The target was ribosomal protein L27, a component of the large (60S) ribosomal subunit of Nematocida. The site, addressed here by an antibody Fv, was a loop and the helix that follows it, where acidic residues and lysines sit among hydrophobic side chains.

Target sequence: MLFDKETVVILSKGKYAGCKGVIVEEIKKGDKFEYVTIVGLAKAPVPVTENMTDRQKKRRESVKCFVKKMNIRHLMSTKYKMENVFDKMQIVDTTDMSEKVCLVKEAEKLFKAAYANNPAHWVFKKQVV

Starting antibody: VH: QVQLQESGPGLVKPSQTLSLTCTVSAYSISRLRLDNWIRQHPGKGLEWIGYINYNGKTNYNPSLKSRVTISRDTSKNQFSLKLSSVTAADTAVYYCARLYLLRDGDSWGQGTTLTVSS VL: DIQMTQSPSSLSASVGDRVTITCRASQNILFYLAWYQQKPGKVPKPLIYSADDLQSGVPSRFSGSGSGTDFTLTISSLQPEDVATYFCHQQYGNAWTFGAGTKLELK

Computed backbone of the complex, before any changes:
């Protein structure tokens, strides 16, 4: 399926339009709308050089994430997958602010680990029109 | 502040079933909550027995899995351990613990000593 | 099963020393690791969750670091009340595992 778990997508609408994300859960269909949960990358890590300060390196390597339930109409599927990165997240949807903070922090840690393991993964590349 | 209290017999004979109950002072609906049983043999480190999650699903230590049942009574804020066919090797302090995978708020009971004596 | 190797098994240090305790996992556990402190005759006290996040009420001299397979608990300036056994606890697998513990004593 185009919107299977672990599929890399591009958001086409909303605050995070143009950002990449990974489908982490397909929410059960209740009516005519199909929603998925996405862990998205609002700020991707940027490569560092030897002559940067420690502060510069930390800022460039930082990751900012979001966790969002979205209608598939607002997503563009890609051929890319990000496998075995988010499979340990037990809860990915939320309406509770304290849970959301925890889930976003978990997602940031998982994306950092994935970047350290494969910095060339397509999800980390800047989007080209 | 969440408090946990273990209750059960202090002494059990070999081949019997150990039954312990943990009573929790405050209700929690967090889906990140994992209610655990952990034991510590005399002079030894900690051994994880298992947990029950917010949804009632259980995971057990594989070395104990055939003898362990963890259950809950949400109306009483309780969760329980049953360990069957005990031997002297099951003598330990047994702790209940409410642990959270992703957040602050972990809390442990004071522990209850169980002796298996023939 | 995921094995956790804690080192050292024991150590002595003086008040004010920087103390480090390590855990190594037999496979990648990402950041799903907690640290606990157990004083003699007391119940374990939570210190760190998610490898590097400090539990509420824990003094700021404690910190956690690491990801993947190698993890460190650091006490930046040892205090007399820090005499305890310290355990790491992996929470990645379906079967959770404690390290064997590190006994910390005053010199």
């Amino acid at each position: 399926m185009l919107f299977d778990k672990e599929t890399v997508v591009i958001l086409s609408k909303g605050k995070y339009a143009g950002c990449k994300g990974v489908i982490v859960e397909e929410i059960k269909k209740g009516d005519k709308f199909e929603y998925v949960t996405i862990v998205g990358l609002a700020k991707a890590p940027v490569p560092v050089t030897e002559n940067m300060t420690d502060r510069q390196k930390k800022r460039r390597e930082s990751v900012k994430c979001f966790v969002k339930k979205m209608n598939i109409r607002h997503l563009m599927s890609t051929k890319y997958k990000m496998e075995n990165v988010f499979d340990k997240m037990q809860i990915v949807d939320t309406t509770d602010m304290s849970e959301k903070v925890c889930l976003v922090k978990e997602a940031e840690k998982l994306f950092k680990a994935a970047y350290a393991n494969n910095p060339a993964h397509w999800v980390f590349k800047k989007q080209v029109v | 502040q969440v408090q946990l209290q273990e209750s059960g017999p202090g002494l059990v004979k070999p081949s019997q079933t150990l039954s312990l109950t943990c009573t929790v002072s405050a209700y929690s609906i967090s889906r990140l909550r994992l209610d655990n049983w952990i034991r510590q043999h005399p002079g030894k480190g900690l051994e994880w027995i298992g947990y029950i999650n917010y949804n009632g699903k259980t995971n057990y230590n594989p070395s104990l899995k055939s003898r362990v049942t963890i259950s809950r009574d949400t109306s009483k804020n309780q969760f329980s351990l049953k360990l069957s066919s005990v031997t002297a090797a099951d003598t330990a302090v047994y702790y209940c613990a409410r642990l959270y995978l992703l957040r602050d708020g972990d809390s442990w009971g004071q522990g209850t000593t169980l002796t298996v004596s023939s | 099963d995921i094995q956790m190797t804690q080192s050292p098994s024991s150590l002595s240090a003086s008040v004010g020393d920087r103390v480090t305790i390590t855990c190594r996992a037999s496979q990648n556990i990402l950041f799903y690791l907690a640290w606990y402190q157990q004083k003699p005759g007391k119940v374990p006290k939570p210190l760190i969750y998610s490898a590097d996040d400090l539990q509420s009420g824990v003094p700021s001299r404690f910190s956690g670091s690491g990801s993947g397979t190698d993890f460190t608990l650091t006490i930046s300036s040892l205090q007399p009340e820090d005499v305890a056994t310290y355990f790491c606890h992996q929470q990645y697998g379906n079967a959770w595992t404690f390290g064997a513990g590190t006994k910390l004593e005053l010199k």

All structures and binding effects described here were predicted by computer, not measured in a laboratory. Residues are numbered sequentially along each chain, not by an antibody scheme. Each mutant was compared with the parent sequence, the best design up to that point, and replaced it only by scoring above it.

Heavy-chain Arg31→Tyr was predicted to bind far worse than the starting design. In CDR-H1, the arginine had rested against target Ile91, hydrogen-bonded to the backbone of Asp93 and formed salt bridges with Asp93 and Glu99. The mutant could not be placed reliably on the target, plausibly because this acidic patch had lost its positive partner.

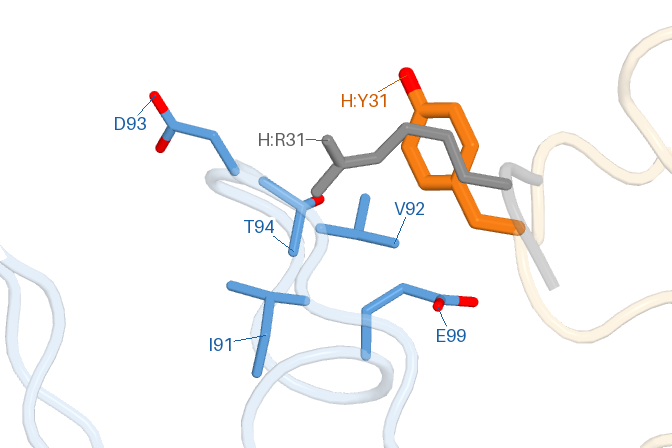
Heavy-chain Arg31→Tyr near target Ile91, Asp93 and Glu99, with the old side chain in gray, the new one in orange and target residues in blue. Dashes in these pictures mark polar contacts in a single prediction; the text counts only contacts that most of the models share.

Light-chain Tyr32→Met/Ser50→Trp scored far below the parent sequence. Tyr32 in CDR-L1 had lain against target Lys88 and hydrogen-bonded to Glu106, while the backbone of Ser50 in CDR-L2 had bonded to target Lys109. No dependable complex emerged, and the effects of the two mutations could not be separated.

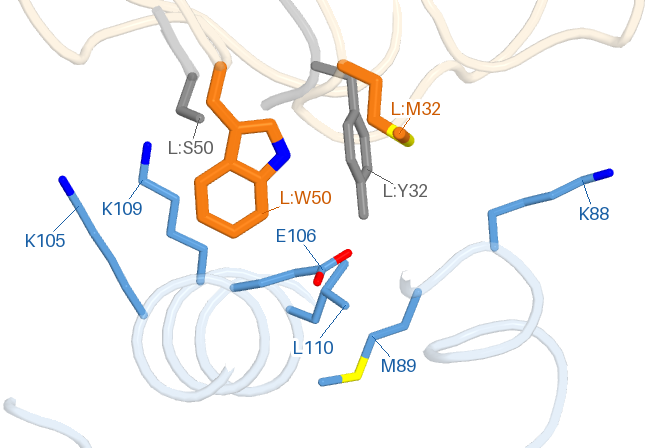
Light-chain Tyr32→Met/Ser50→Trp with target Lys88, Glu106 and Lys109.

Heavy-chain Arg31→Lys/Arg103→Phe was expected to be a stronger binder and became the parent sequence. Lys31 kept the bond to the target's Asp93 backbone, touched Val92 and bonded to Glu99 through its own backbone, though the salt bridges were gone. Phe103 in CDR-H3 met target Cys102, as the arginine had, and heavy-chain Ser30 and Leu32 gained contacts with target Glu99. A nonpolar ring may suit that cysteine better, but neither mutation was tested alone.

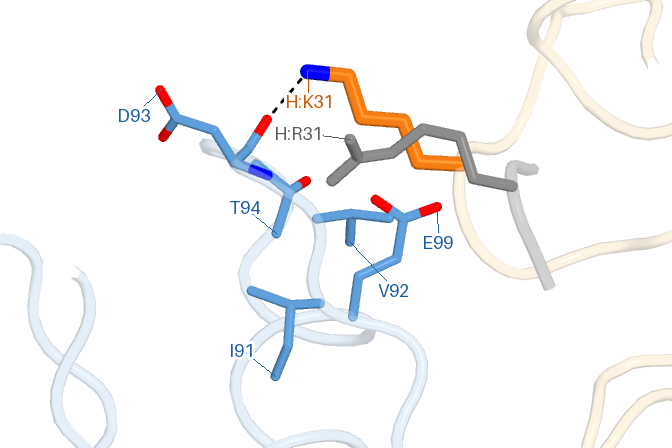
Heavy-chain Arg31→Lys beside target Val92, Asp93 and Glu99.

Heavy-chain Tyr54→Arg was far inferior by the score. This CDR-H2 tyrosine had only grazed target Val92, and the arginine made fuller contact with it, so the contacts alone did not explain the drop. Putting a charge against a nonpolar side chain may have been costly.

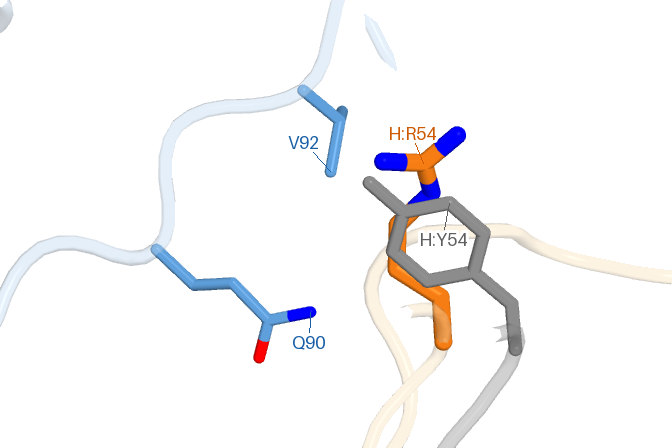
Heavy-chain Tyr54→Arg with target Gln90 and Val92.

The light-chain mutant Tyr32→His/Ser50→Glu was predicted to bind much worse. It changed the residues facing target Lys88, Glu106 and Lys109, and its position on the target was too uncertain to read new contacts from. Histidine may have been too short to replace the tyrosine's hydrogen bond, although the glutamate could also have contributed.

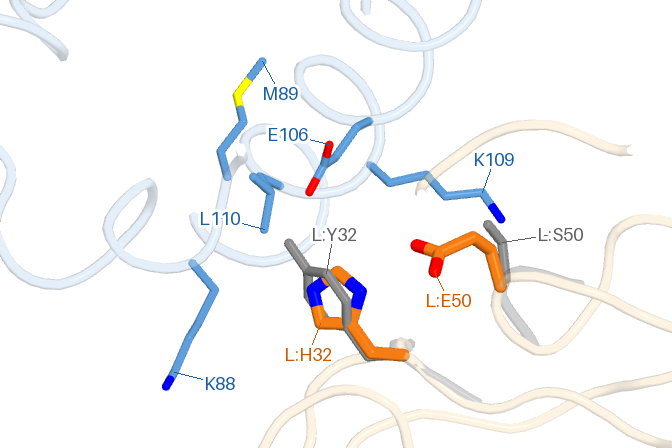
Light-chain Tyr32→His/Ser50→Glu, overlaid on the parent's pose, near target Lys88, Glu106 and Lys109.

Light-chain Leu30→Met/Tyr32→Ala also scored far below the parent sequence. Leu30 had only brushed target Leu110, whereas Tyr32 had supplied both packing and a hydrogen bond. Removing the tyrosine therefore seemed the likelier cause, but there was no trustworthy model of the complex to check this against.

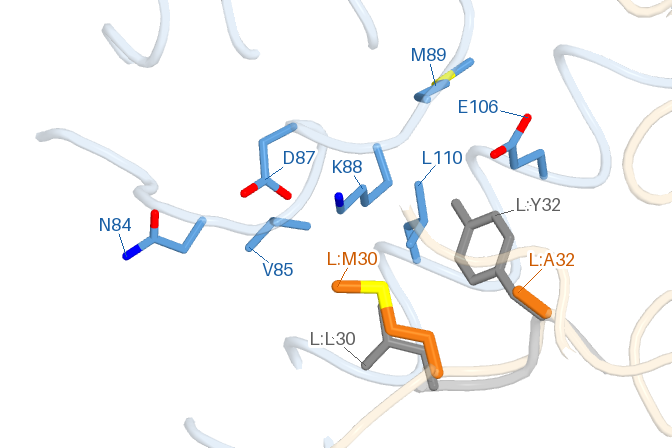
Light-chain Leu30→Met/Tyr32→Ala, overlaid on the parent's pose, with target Lys88, Glu106 and Leu110.

With heavy-chain Leu32→His, the antibody was expected to be a much weaker binder. The CDR-H1 leucine had nestled against target Val92 and Glu99. Histidine instead hydrogen-bonded to target Asp96 and Glu99, while heavy-chain Lys31 lost its bonds to target Asp93 and Glu99. The new polar contacts apparently did not repay the lost packing and the disturbance next door.

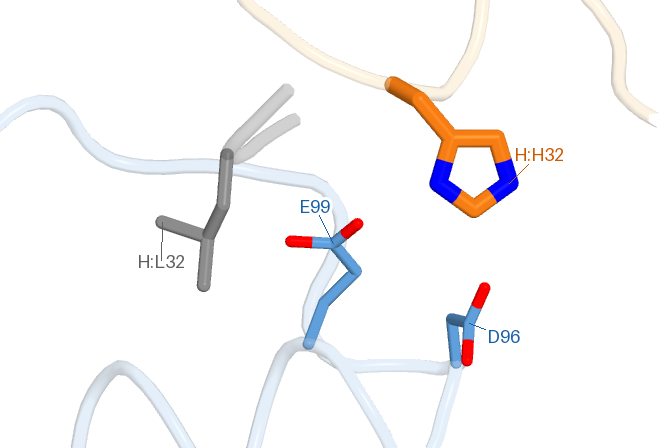
Heavy-chain Leu32→His near target Asp96 and Glu99, with the parent antibody overlaid on the new pose.

Heavy-chain Leu101→Lys scored above the parent sequence and was carried forward. The CDR-H3 leucine had hardly reached target Gln90, but lysine settled against it. A longer, flexible side chain with a charged tip probably suited this polar stretch of loop, even though light-chain Tyr92 lost a backbone hydrogen bond to target Lys88.

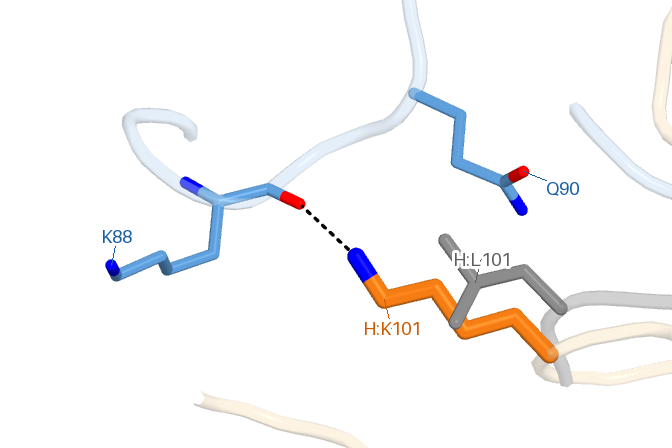
Heavy-chain Leu101→Lys beside target Lys88 and Gln90.

Heavy-chain Leu32→Phe/Leu102→Met scored about level with the parent sequence and was not kept. Phe32 retained contact with target Val92 and Glu99 and exchanged Cys102 for Leu103. In CDR-H3, Met102 lay against target Glu106 as the leucine had, while heavy-chain Lys31 lost its backbone bond to target Glu99. Such a tie could mean two neutral mutations or two that cancelled.

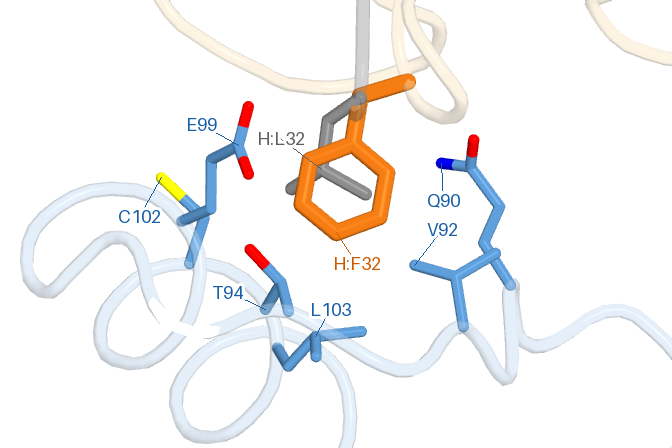
Heavy-chain Leu32→Phe among target Val92, Glu99, Cys102 and Leu103.

Heavy-chain Leu32→Gly was predicted to bind far worse. Packing against target Val92, Glu99 and Cys102 gave way to a backbone hydrogen bond to Gln90, and the antibody shifted. Heavy-chain Tyr27 and Arg33 picked up target Glu99, and heavy-chain Phe103 met target Lys105, but heavy-chain Ser30 and Lys31 lost contacts. This suggested that the leucine's bulk had helped hold CDR-H1 in place.

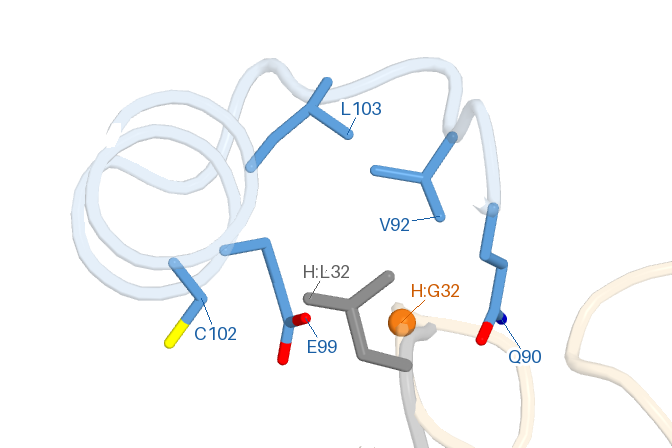
Heavy-chain Leu32→Gly with target Gln90, Val92, Glu99 and Cys102.

Light-chain Tyr32→Met, on its own, was far inferior by the score. Methionine still touched target Lys88 but lost both the packing and the hydrogen bond with Glu106. This single mutation pointed to the reach of the tyrosine's ring and hydroxyl toward that glutamate, consistent with the earlier pairs that removed it.

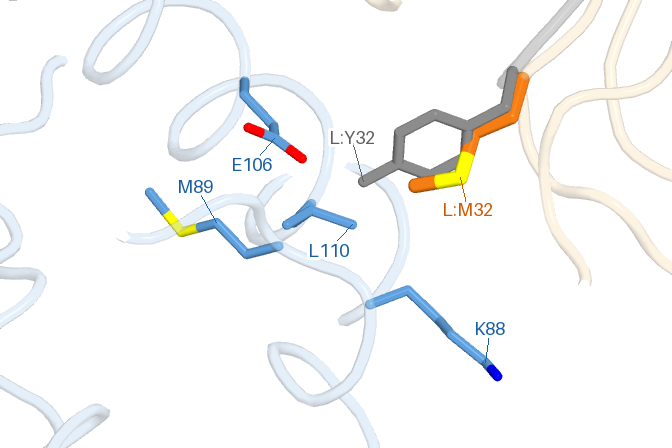
Light-chain Tyr32→Met near target Lys88 and Glu106.

Heavy-chain Ser30→Asp/light-chain Leu30→Phe left predicted binding about unchanged, so the parent sequence stayed. Asp30 bonded to target Glu99 through its backbone, replacing the serine's hydrogen bond. Phe30 reached target Val85, Leu110 and Ala113, well beyond the leucine's faint contact. Around target Lys88, light-chain Asn94 gained a hydrogen bond and light-chain Tyr32 lost its packing. The added hydrophobic contact brought no net benefit in this pairing.

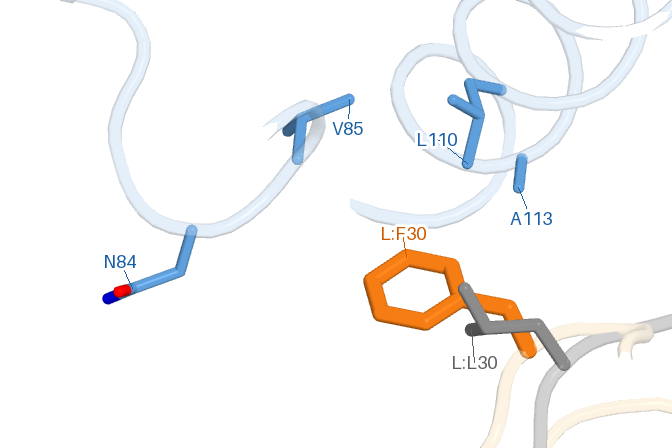
Light-chain Leu30→Phe with target Val85, Leu110 and Ala113.

Heavy-chain Leu102→Met alone was superior by the score and joined the parent sequence. Methionine kept the contact with target Glu106 and added Lys105, probably because its unbranched chain could lie along the nonpolar stems of these charged residues. The earlier tie, built on the same parent, thus suggested that heavy-chain Leu32→Phe had offset this benefit.

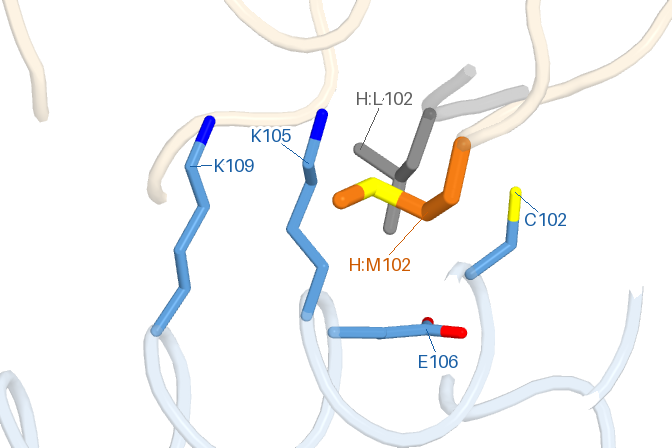
Heavy-chain Leu102→Met beside target Lys105 and Glu106.

Light-chain Phe31→Asn/Asp53→Lys was expected to be a far weaker binder. Phe31 in CDR-L1 had covered target Glu106, Lys109 and Leu110, whereas asparagine touched and hydrogen-bonded to Lys109 only. Asp53 in CDR-L2 had formed salt bridges with target Lys105 and Lys109, and its replacement found no lasting partner. Light-chain Tyr32, Tyr49 and Ser50 lost contacts too, although heavy-chain Lys101 and light-chain Leu30 gained some. Charge repulsion and reduced packing were both plausible causes.

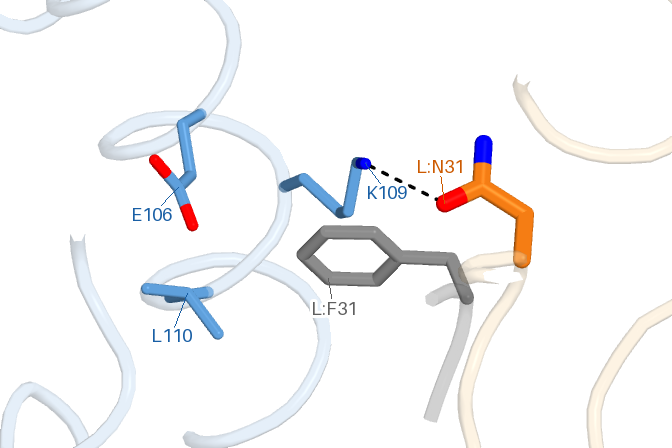
Light-chain Phe31→Asn with target Glu106, Lys109 and Leu110.

Heavy-chain Asp35→Glu/light-chain Asp52→Glu scored about the same as the parent sequence and was set aside. Neither acid at heavy-chain position 35 engaged the target consistently. Light-chain Glu52 gave up the aspartate's salt bridge to target Lys109, a loss perhaps cushioned by neighbouring light-chain Asp53.

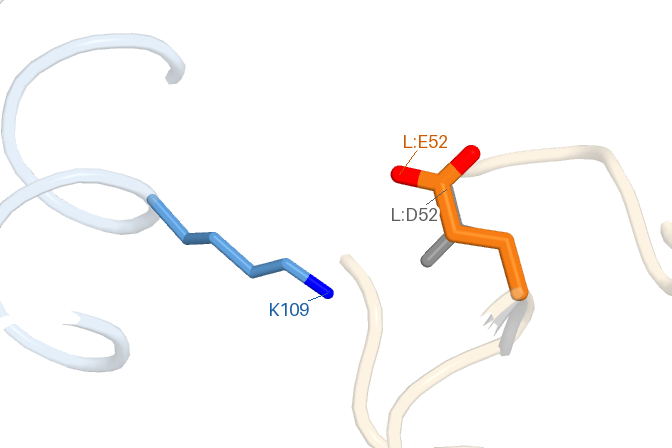
Light-chain Asp52→Glu and target Lys109.

Light-chain Leu30→Glu was predicted to bind about as well as the parent sequence and was not adopted. Both side chains merely skimmed target Leu110, which may explain why a large change in chemistry mattered so little.

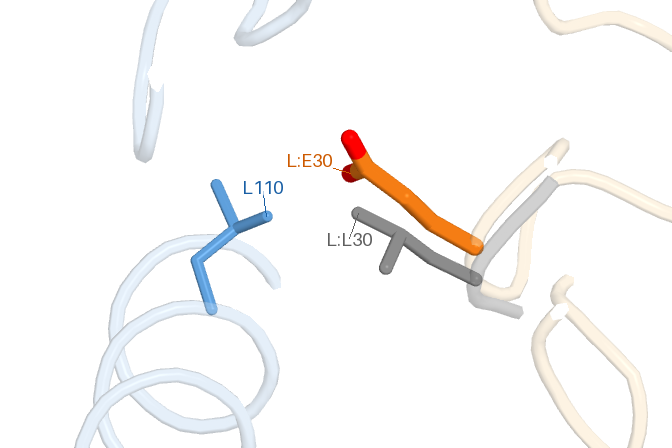
Light-chain Leu30→Glu and target Leu110.

The best design overall carried heavy-chain Arg31→Lys/Leu101→Lys/Leu102→Met/Arg103→Phe with the original light chain. It was predicted to bind far better than the starting antibody, and its interface was modelled with confidence.

Final antibody: VH: QVQLQESGPGLVKPSQTLSLTCTVSAYSISKLRLDNWIRQHPGKGLEWIGYINYNGKTNYNPSLKSRVTISRDTSKNQFSLKLSSVTAADTAVYYCARLYKMFDGDSWGQGTTLTVSS VL: DIQMTQSPSSLSASVGDRVTITCRASQNILFYLAWYQQKPGKVPKPLIYSADDLQSGVPSRFSGSGSGTDFTLTISSLQPEDVATYFCHQQYGNAWTFGAGTKLELK

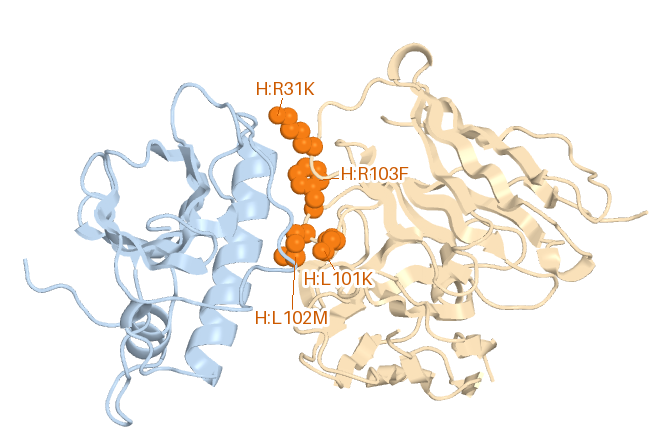
The whole final complex, with the target in pale blue, the antibody in pale orange and the side chains that differ from the start as orange spheres.

Against the target's loop and the start of its helix, the predictions favored a lysine at heavy-chain position 31, bonding to target Asp93 and Glu99, and a medium-sized hydrophobic residue, leucine, at heavy-chain 32. Heavy-chain Tyr54 was preferred to arginine beside target Val92. In CDR-H3, they favored long, flexible side chains: Lys101, which in the final model hydrogen-bonded to the backbone of target Lys88, and Met102, lying across target Lys105 and Glu106. Heavy-chain Phe103 covered target Ser98 and Cys102, though its contribution was never separated from that of heavy-chain Lys31.

On the light chain, the predictions favored keeping Tyr32 against target Glu106 and, on paired evidence only, aromatic Phe31 over the helix and acidic Asp53 facing target Lys105 and Lys109. Light-chain positions 30 and 52 appeared more forgiving. The changes to avoid were tyrosine at heavy-chain 31, histidine or glycine at heavy-chain 32, arginine at heavy-chain 54, removal of light-chain Tyr32, and losing light-chain Phe31 while turning a positive charge toward the target's lysines.